Target, a phosphotyrosine protein phosphatase I domain-containing protein from Actinomycetes: MSPEHQKPSVLFVCSTNSGKSQMAAGLMRKEAGGRIDVHSGGTHPGTEVNEQSARSLREVGADMSGERPKPIDPGLLCSVDRVVILGQNAQLDPPEGVRVERWETDEPSQRGIEGEERMRLIRDDIAARVRALAEELTGGES

Starting binder, a nanobody (VHH): DVQLQASGGGSVQAGGSLRLSCVASQNLSDIGGMGWYRQVPGSQRERVALISNYRIKYAGSVEGRFTISRDNAKNSIYLQMNNLKPEDSAVYYCRAYTENRYWGQGTQVTVSS

This is the structural model for those sequences.
Amino acid sequence: MSPEHQKPSVLFVCSTNSGKSQMAAGLMRKEAGGRIDVHSGGTHPGTEVNEQSARSLREVGADMSGERPKPIDPGLLCSVDRVVILGQNAQLDPPEGVRVERWETDEPSQRGIEGEERMRLIRDDIAARVRALAEELTGGES
Amino acid sequence: DVQLQASGGGSVQAGGSLRLSCVASQNLSDIGGMGWYRQVPGSQRERVALISNYRIKYAGSVEGRFTISRDNAKNSIYLQMNNLKPEDSAVYYCRAYTENRYWGQGTQVTVSS
């Protein structure tokens, strides 16, 4: 096994791991088609995934229905190629050398958009960011 | 608190080998990941190698020459350094990813041409 055949990896994090981080993971699995090793976790995991989030993903051919909220695995946190924090509430102190970025995603309720339309806009914001990250991780040069 | 002490450093001619050791104060199976870092005076610490339950990673500058491993029975991780070059000279530190950023005493590696 050689290093140039090891596929890239990402860990998506939010507070509960029931909504945004699950949506990002599901969208990345769809975008990369197995070319990226995709994980998610929560700093304070909830009990079940957000059904509105799951429905919004199914509309675009992505899936999170088999997922459950879970804590962040320390072994993943220290060793994935990228950690992505979605939202402002998750507090994370990763070790030195870990590439971390934070996505401040759209919040349409601040302009009066609620329900399924709100979730679709959040999904689409995340999807655009996922596409850009997937291109970066799989090598825009290849 | 996880306490870590790196050892096994020394002086060696270019092309030589050294094996660094790091002993942990707690069971390695409870530690999610561990790594080796190095620092040249005036520079930031550079991660050289990492081992976790999921993968092993190396810095590009040492790939193919260094090997990280662990021995759970001895509560230790190791860094086998082969084909050493003068630019590998540094203080080497080990680190465990648990809940804090403890940096213990490092071990000096000096490679002469």
């Amino acid at each position: 096994m050689s290093p140039e055949h090891q596929k890239p990896s990402v860990l998506f994090v939010c507070s509960t791991n029931s909504g945004k981080s699950q949506m990002a993971a599901g969208l990345m699995r769809k975008e990369a088609g197995g070319r990226i090793d995709v994980h998610s976790g929560g700093t304070h995991p909830g009990t079940e995934v957000n059904e509105q989030s799951a429905r919004s993903l199914r509309e675009v051919g992505a899936d999170m229905s088999g997922e459950r909220p879970k804590p962040i695995d320390p072994g993943l946190l220290c060793s994935v190629d990228r950690v992505v924090i979605l939202g402002q509430n998750a507090q994370l102190d990763p070790p030195e050398g870990v590439r971390v970025e934070r996505w401040e995603t759209d919040e349409p309720s601040q302009r009066g958009i609620e329900g399924e339309e709100r979730m679709r806009l959040i999904r689409d914001d995340i999807a655009a960011r996922v596409r850009a990250l997937a291109e970066e991780l799989t090598g825009g040069e290849s | 608190d996880v306490q870590l002490q790196a050892s096994g450093g020394g002086s060696v001619q270019a092309g030589g080998s050294l094996r660094l050791s790091c002993v942990a104060s707690q069971n390695l199976s409870d530690i999610g990941g561990m790594g080796w870092y190095r620092q040249v005076p005036g520079s930031q610490r550079e991660r050289v190698a990492l081992i976790s339950n999921y993968r092993i990673k190396y810095a590009g500058s040492v790939e193919g020459r260094f090997t990280i491993s662990r021995d759970n029975a001895k509560n230790s991780i190791y860094l086998q350094m082969n084909n050493l070059k003068p630019e590998d000279s540094a203080v080497y530190y080990c680190r465990a990813y648990t809940e804090n950023r403890y940096w213990g005493q490092g071990t000096q590696v000096t490679v002469s041409s």

The target site comprised a short helix from Pro74 to Ser79, its flanking residues Asp73, Val80 and Asp81, the strand residues Ser9, Asp37 and His39, and a loop from Asp93 to Val98. The binder's CDR2 faced the helix and strands, while CDR3 and framework residues Tyr37 and Arg47 met the loop and target Cys78. Numbering is sequential along each chain, without an antibody scheme.

All structures and binding effects described here were computed, not measured. Each variant was made from and compared with the baseline, the best design up to that point. Every substitution was in the binder.

## Variant 1: positions 33 and 57

Gly33, which grazed target Cys78, was changed to Asp. Lys57, which contacted target Ser79 and formed a salt bridge with Asp81, was changed to Thr. In this binder, the pair was predicted to reduce binding sharply, and the baseline stayed. No reliable complex emerged. Thr cannot supply the salt bridge, and Asp may have crowded the helix, but the effects could not be separated.

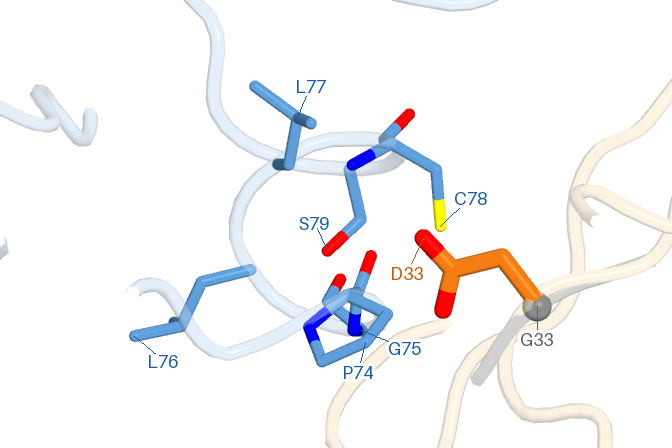
Gly33 to Asp is overlaid on the baseline pose near target Pro74 to Ser79, with the old residue gray, the new one orange and target residues blue. Throughout, dashed lines are the polar contacts of just the one model drawn; the text goes by what most predictions agree on, which may be fewer bonds.

## Variant 2: positions 52 and 97

Ser52 to Ala was paired with Tyr97 to Arg. Ser52 had touched target Gly75 and hydrogen-bonded to Ser79, while Tyr97 had rested against target Cys78 and Pro95. Against the target, these substitutions made for a much worse predicted binder and were dropped. The binding mode was uncertain. Losing a hydroxyl, putting a charge on a nonpolar patch, or both could have been responsible.

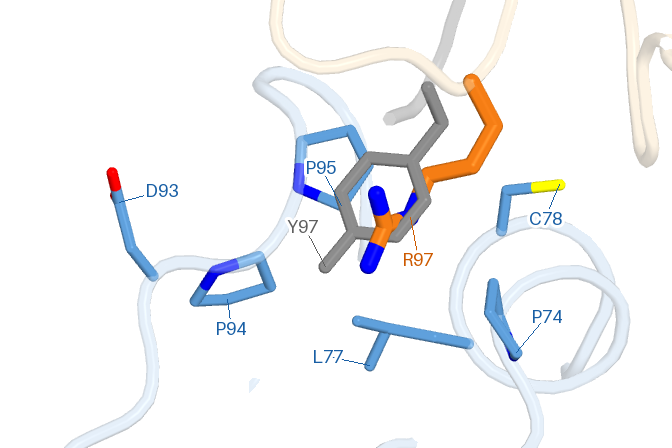
Tyr97 to Arg is shown near target Pro74, Cys78 and Pro95.

## Variant 3: positions 50 and 55

Leu50, lying against target Cys78 and Ser79, became Met. Arg55, which touched target Ser79, hydrogen-bonded to Ser9 and formed a salt bridge with Asp37, became Tyr. Relative to the baseline, the pair raised predicted affinity, and both were carried forward.

Met50 kept the leucine's contacts. Tyr55 lay against target Ser9, Ser79 and Val80 and hydrogen-bonded to Asp37 and His39. A ring with a polar tip plausibly suited this mixed surface, although neither substitution was tested alone.

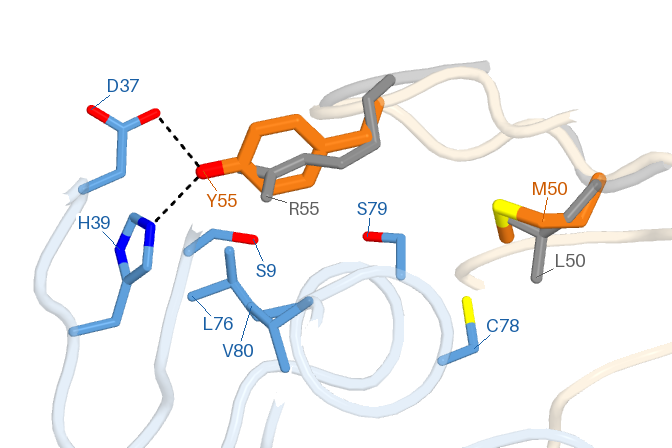
Arg55 to Tyr and Leu50 to Met are shown with target Ser9, Asp37, His39 and Cys78 to Val80.

## Variant 4: positions 54 and 57

Tyr54 to Trp was combined with Lys57 to Arg. Tyr54 had hydrogen-bonded to target Asp73 and covered Gly75 and Leu76, and Lys57 had paired with target Asp81. The result was a large loss of predicted affinity, and neither was kept. The binder could not be placed with confidence. Aromatic character and positive charge were both preserved, so size or geometry may have mattered at either position.

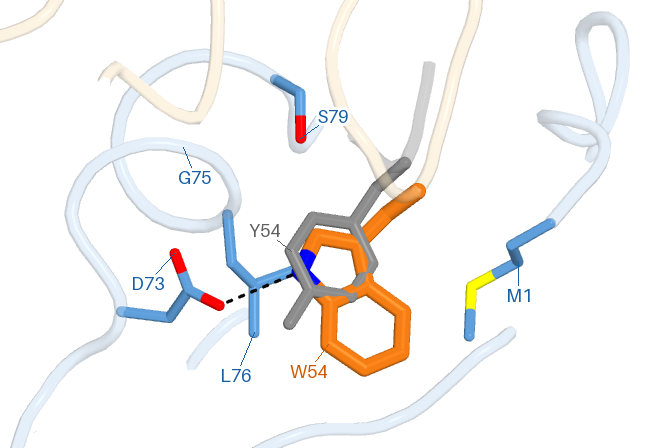
Tyr54 to Trp is shown near target Asp73, Gly75 and Leu76.

## Variant 5: positions 31 and 55

Ile31, with no consistent target contact, became Val. Tyr55, set among target Ser9, Asp37, His39, Ser79 and Val80, became Lys. In this binder, the substitutions reduced predicted binding and were discarded.

Val31 also made no lasting contact. Lys55 hydrogen-bonded to target Ser9, touched Ser79 and paired with Asp81, but gave up Asp37, His39 and Val80. Elsewhere, binder Ser52 lost target Gly75, and binder Arg95 lost its salt bridge to target Glu96. The new charge pair apparently did not make up for the tyrosine.

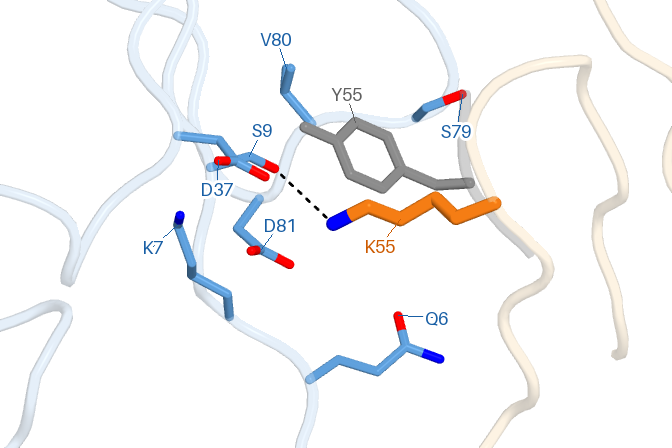
Tyr55 to Lys is shown with target Ser9, Asp37, Ser79, Val80 and Asp81.

## Variant 6: positions 54 and 101

Tyr54 to Phe removed the hydroxyl facing target Asp73. Arg101 to Lys replaced a residue that formed salt bridges with target Asp93 and Glu96 and hydrogen-bonded to the Pro94 backbone. The pair made for a far worse predicted binder and was set aside. No dependable pose was found. Both substitutions look conservative, but each removes hydrogen-bonding capacity, a possible cause.

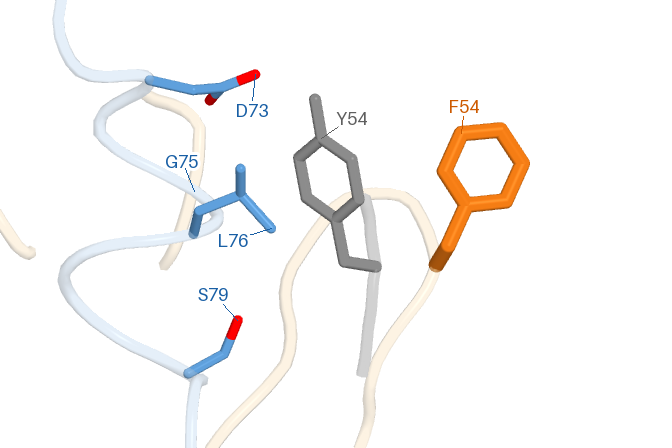
Tyr54 to Phe is overlaid on the baseline pose beside target Asp73, Gly75 and Leu76.

## Variant 7: positions 54 and 97

Tyr54, over target Asp73, Gly75 and Leu76, became Val, and Tyr97, against target Cys78 and Pro95, became Arg. Compared with the baseline, which was retained, predicted affinity fell steeply. The complex was poorly defined. Removing a ring from each side of the helix probably cost too much complementary surface.

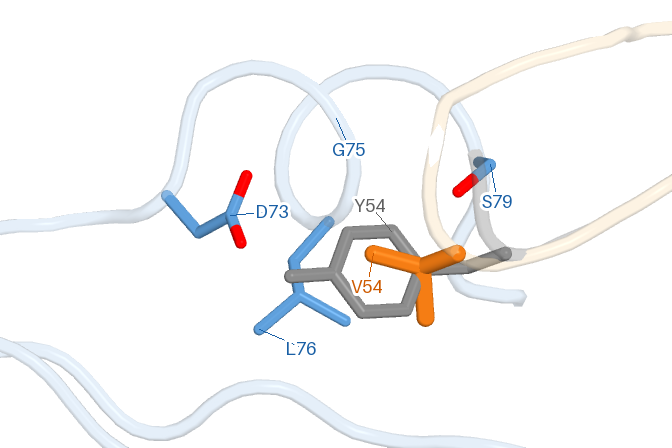
Tyr54 to Val is shown near target Asp73, Gly75 and Leu76.

## Variant 8: positions 32, 55 and 57

The substitutions were Gly32 to Phe, Tyr55 to Arg and Lys57 to Trp. Gly32 had skimmed target Pro74, Gly75 and Cys78, Tyr55 had hydrogen-bonded to target Asp37 and His39, and Lys57 had paired with target Asp81. A large predicted affinity loss followed, and none was adopted. No credible pose remained. Arg55 had been compatible with the starting complex, which cast more suspicion on the two bulky newcomers.

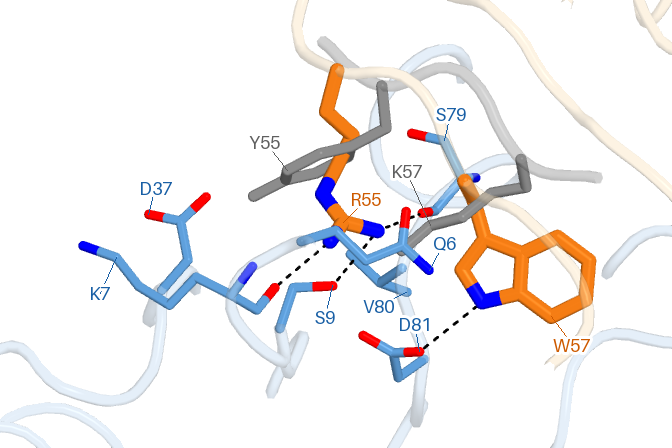
Tyr55 to Arg and Lys57 to Trp are shown near target Ser9, Asp37, Ser79 and Asp81.

## Variant 9: positions 55 and 97

Tyr55, hydrogen-bonded to target Asp37 and His39, became Phe. Tyr97, on target Cys78 and Pro95, became Ile. In this binder, the pair greatly reduced predicted binding and was not kept. The binder's placement was unresolved. Phe cannot make those hydrogen bonds, and Ile lacks a flat ring, so either could have contributed.

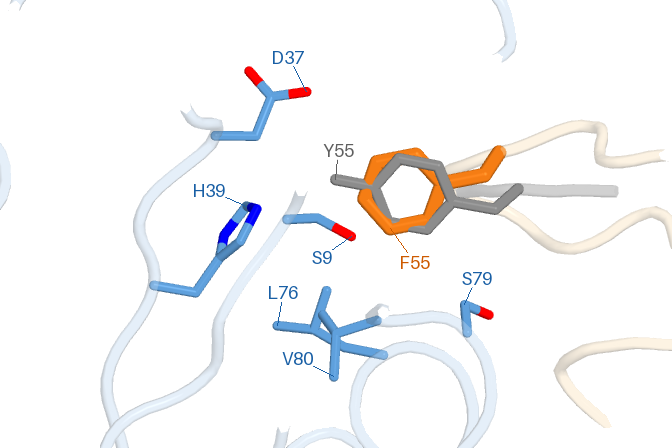
Tyr55 to Phe is shown with target Ser9, Asp37, His39 and Val80.

## Variant 10: positions 31, 58 and 97

Ile31 to Leu and Tyr58 to Phe accompanied Tyr97 to Ile. Of the old residues, only Tyr97 had consistently touched the target, at Cys78 and Pro95. The combination made for a much worse predicted binder, leaving the baseline unchanged. It yielded no trustworthy complex. Position 97 was the likeliest cause, suggesting that hydrophobicity alone was insufficient there, though indirect effects of the others remained possible.

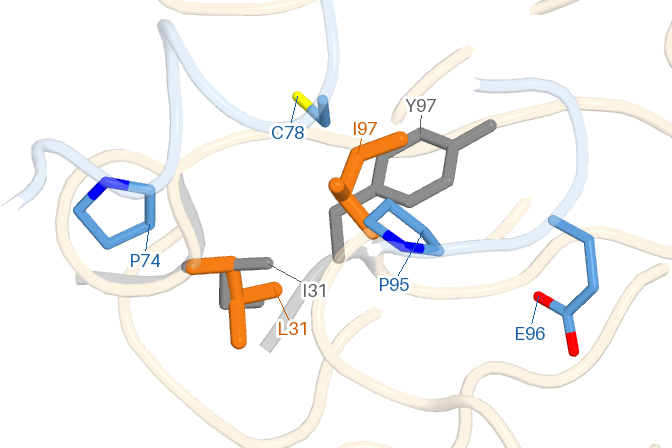
Tyr97 to Ile and Ile31 to Leu are overlaid on the baseline pose near target Pro74, Cys78 and Pro95.

## Variant 11: positions 50 and 54

Met50, against target Cys78 and Ser79, reverted to Leu. Tyr54, on target Asp73, Gly75 and Leu76, became Ile. Predicted affinity dropped far below the baseline, and the variant was discarded. Its pose was uncertain. Since Leu50 had fitted the starting complex, the loss of the ring and hydroxyl at 54 was the more probable cause.

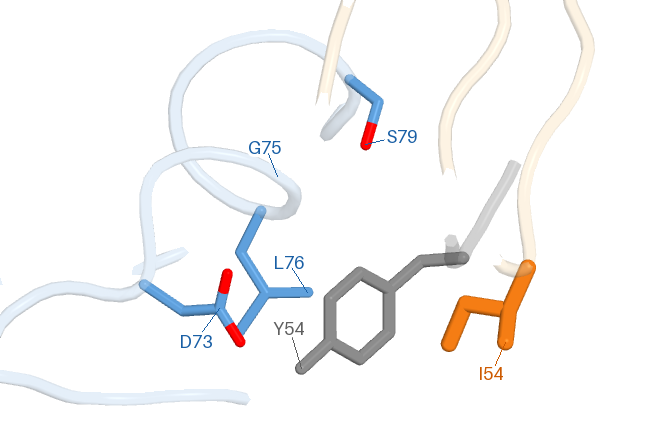
Tyr54 to Ile is overlaid on the baseline pose beside target Asp73, Gly75 and Leu76.

## Variant 12: positions 98, 99 and 101

Thr98 to Leu and Glu99 to Tyr altered residues without regular target contacts. Arg101 to His replaced the partner of target Asp93, Pro94 and Glu96. Together they gave a predicted affinity gain and became the new baseline.

Leu98 brushed target Pro74, and Tyr99 settled against it. His101 hydrogen-bonded to the side chain and backbone of target Asp93 and lay along Pro94 and Pro95. Binder Arg47, Arg95 and Tyr97 gained contacts with target Gly97, Pro95 and Pro74, respectively, while binder Met50 lost target Ser79. Aromatic rings stack well on prolines, which may explain the gain, but no single substitution could be credited.

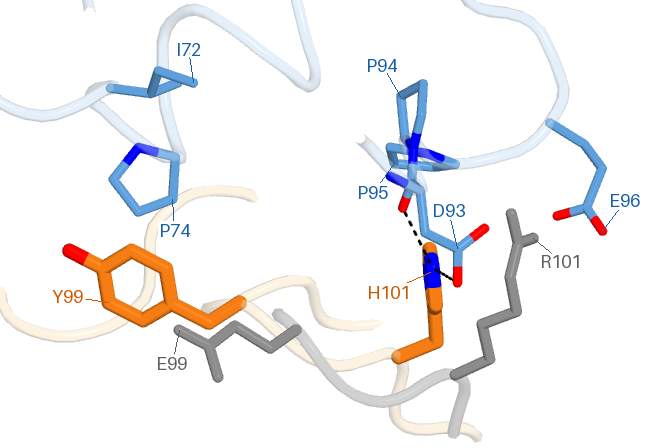
Arg101 to His and Glu99 to Tyr are shown with target Pro74 and Asp93 to Glu96.

## Variant 13: positions 50 and 101

Met50, now only grazing target Cys78, became Leu, and His101, along target Asp93 to Pro95, became Gly. In this binder, the substitutions reduced predicted binding and were dropped.

Leu50 contacted target Cys78 and Ser79, but Gly101 held no stable contact. Binder Tyr37 also lost its packing against target Glu96, and binder Arg47 lost target Gly97. Removing the histidine probably loosened the hold on this loop.

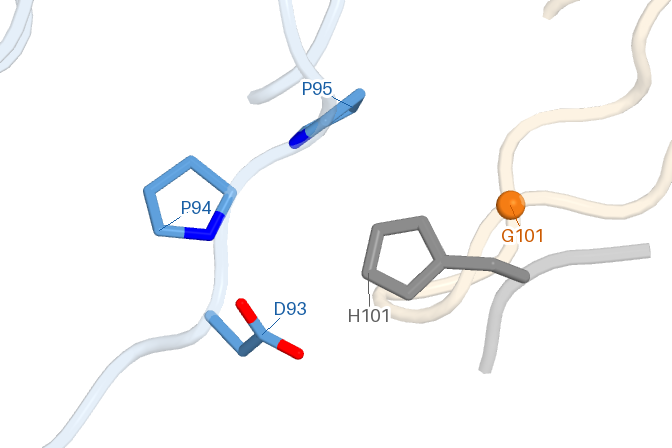
His101 to Gly is shown beside target Asp93, Pro94 and Pro95.

## Variant 14: positions 33 and 54

Gly33, lightly touching target Cys78, became Asn. Tyr54, hydrogen-bonded to target Asp73, became Phe. Against the target, the pair made for a far worse predicted binder and was not retained. No convincing pose emerged. Crowding at 33 and the missing hydroxyl at 54 were both plausible causes, echoing variants 1 and 6.

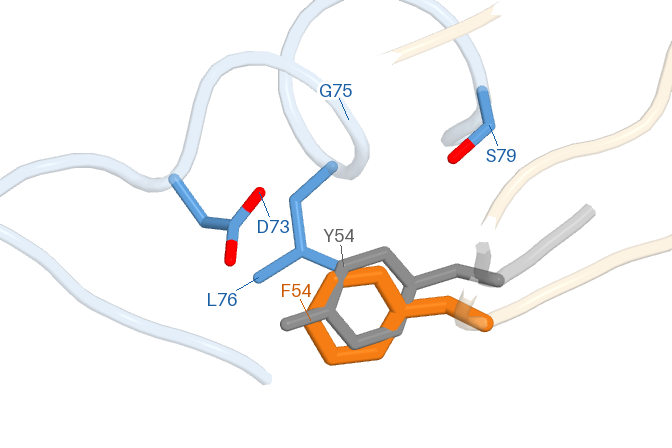
Tyr54 to Phe is shown near target Asp73, Gly75 and Leu76.

## Variant 15: position 98

Leu98, in marginal contact with target Pro74, was changed to Ile. Relative to the baseline, this lowered predicted affinity, so Leu stayed.

Ile98 brushed Pro74 just as Leu had. However, binder His101 lost its packing and side-chain hydrogen bond with target Asp93, and binder Arg47 lost its hydrogen bond to target Gly97. Ile branches closer to the backbone and may have shifted CDR3.

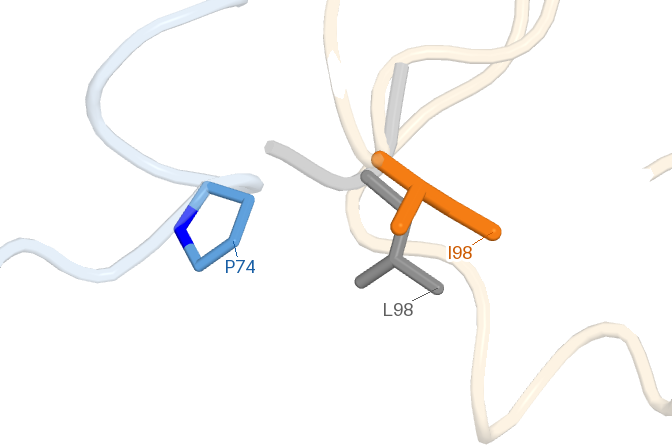
Leu98 to Ile is shown beside target Pro74.

## Variant 16: positions 50, 95 and 97

The substitutions were Met50 to Trp, Arg95 to Met and Tyr97 to Asp. Met50 had skimmed target Cys78, Arg95 had touched target Pro95 and paired with Glu96, and Tyr97 had contacted target Pro74, Leu77, Cys78 and Pro95. The outcome was a large predicted affinity loss, and none was kept. The complex could not be modelled reliably. A carboxylate on the nonpolar patch was a likely liability, though the other substitutions may have contributed.

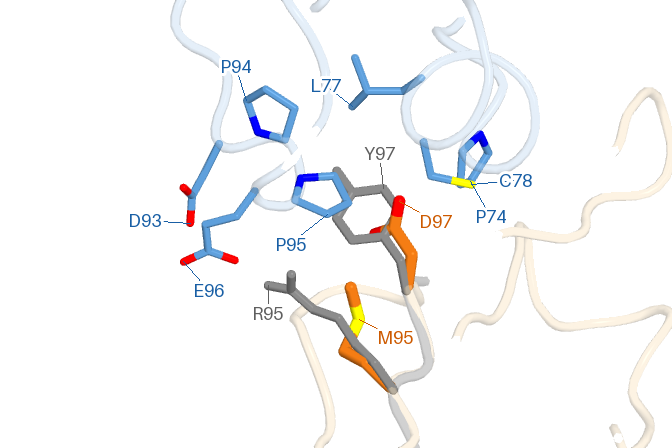
Tyr97 to Asp and Arg95 to Met are overlaid on the baseline pose near target Pro74, Cys78, Pro95 and Glu96.

## Variant 17: positions 50, 55 and 101

Met50, near target Cys78, became Leu. Tyr55, bonded to target Asp37 and His39, became Arg, and His101, bonded to target Asp93, became Asp. In this binder, the combination strongly reduced predicted binding and was discarded.

Leu50 contacted target Cys78 and Ser79. Arg55 paired with target Asp37 and touched Ser79, but lacked the tyrosine's other contacts. Asp101 only grazed target Pro95 and Glu96. Binder Arg95 gained a hydrogen bond to the Glu96 backbone, while binder Tyr37 and Arg47 lost loop contacts. Repulsion from the acidic loop may have compounded the loss of both rings.

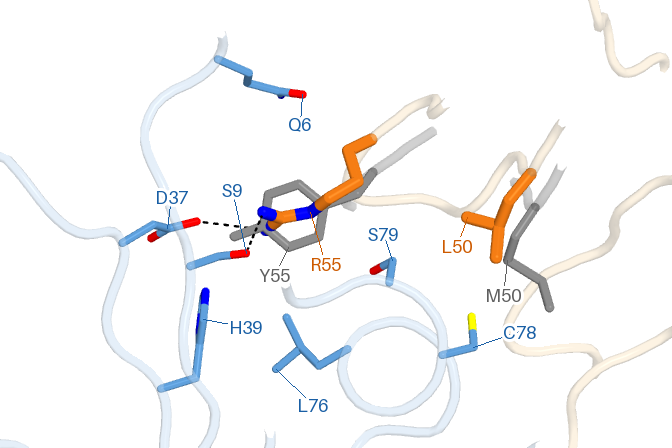
Tyr55 to Arg and Met50 to Leu are shown with target Ser9, Asp37, His39, Cys78 and Ser79.

## Variant 18: position 95

Arg95, which touched target Pro95 and formed a salt bridge with Glu96, was changed to Tyr. Against the target, this made for a much better predicted binder and was carried forward.

Tyr95 lay against target Pro95 without the salt bridge. Binder Arg47 lost target Gly97, and binder His101 lost target Pro95. The contacts alone did not explain the gain. A rigid ring may fit the proline better, and an exposed salt bridge often contributes little.

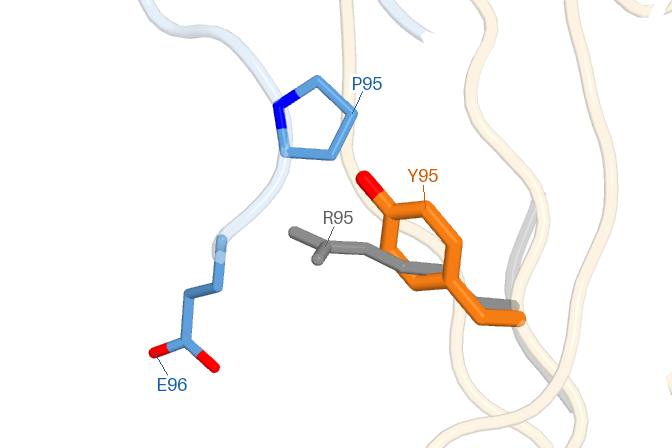
Arg95 to Tyr is shown with target Pro95 and Glu96.

## The resulting design

Variant 18 was the best design overall, with a confidently modelled interface and far better predicted binding than the start. It carried Leu50 to Met, Arg55 to Tyr, Arg95 to Tyr, Thr98 to Leu, Glu99 to Tyr and Arg101 to His.

Final sequence: DVQLQASGGGSVQAGGSLRLSCVASQNLSDIGGMGWYRQVPGSQRERVAMISNYYIKYAGSVEGRFTISRDNAKNSIYLQMNNLKPEDSAVYYCYAYLYNHYWGQGTQVTVSS

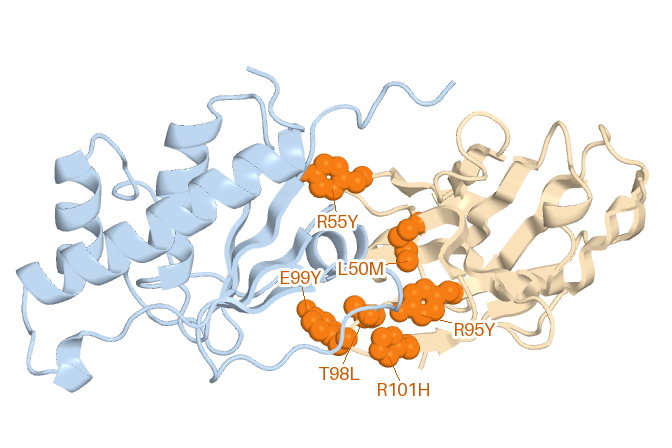
The final complex is shown with the target pale blue, the binder pale orange and the side chains that differ from the start as orange spheres.

## What the target favored

In CDR3, the predictions favored rings against the target's prolines: Tyr95 on Pro95, Tyr97 spanning Pro74, Leu77, Cys78 and Pro95, and Tyr99 on Pro74. His101 supplied hydrogen bonds to target Asp93, and Leu was preferred to Ile at 98. Only the preferences at 95 and 98 rested on single substitutions.

In CDR2, they favored rings with hydroxyls: Tyr54 for target Asp73 and the helix, and Tyr55 for target Asp37 and His39. The best design also kept Met50 against target Cys78, the small polar Ser52 at target Ser79, and Lys57 opposite target Asp81. Framework Tyr37 and Arg47 hydrogen-bonded to the target backbone at Glu96 and Cys78.

The predictions disfavored combinations that replaced Tyr54, Tyr55, Tyr97 or Lys57, enlarged Gly32 or Gly33, or put Gly or Asp at 101. Although the site was acidic, Arg at 55, 95 and 101 gave way to aromatic residues as predicted binding improved, suggesting that close fit and well-placed hydrogen bonds mattered more than added salt bridges.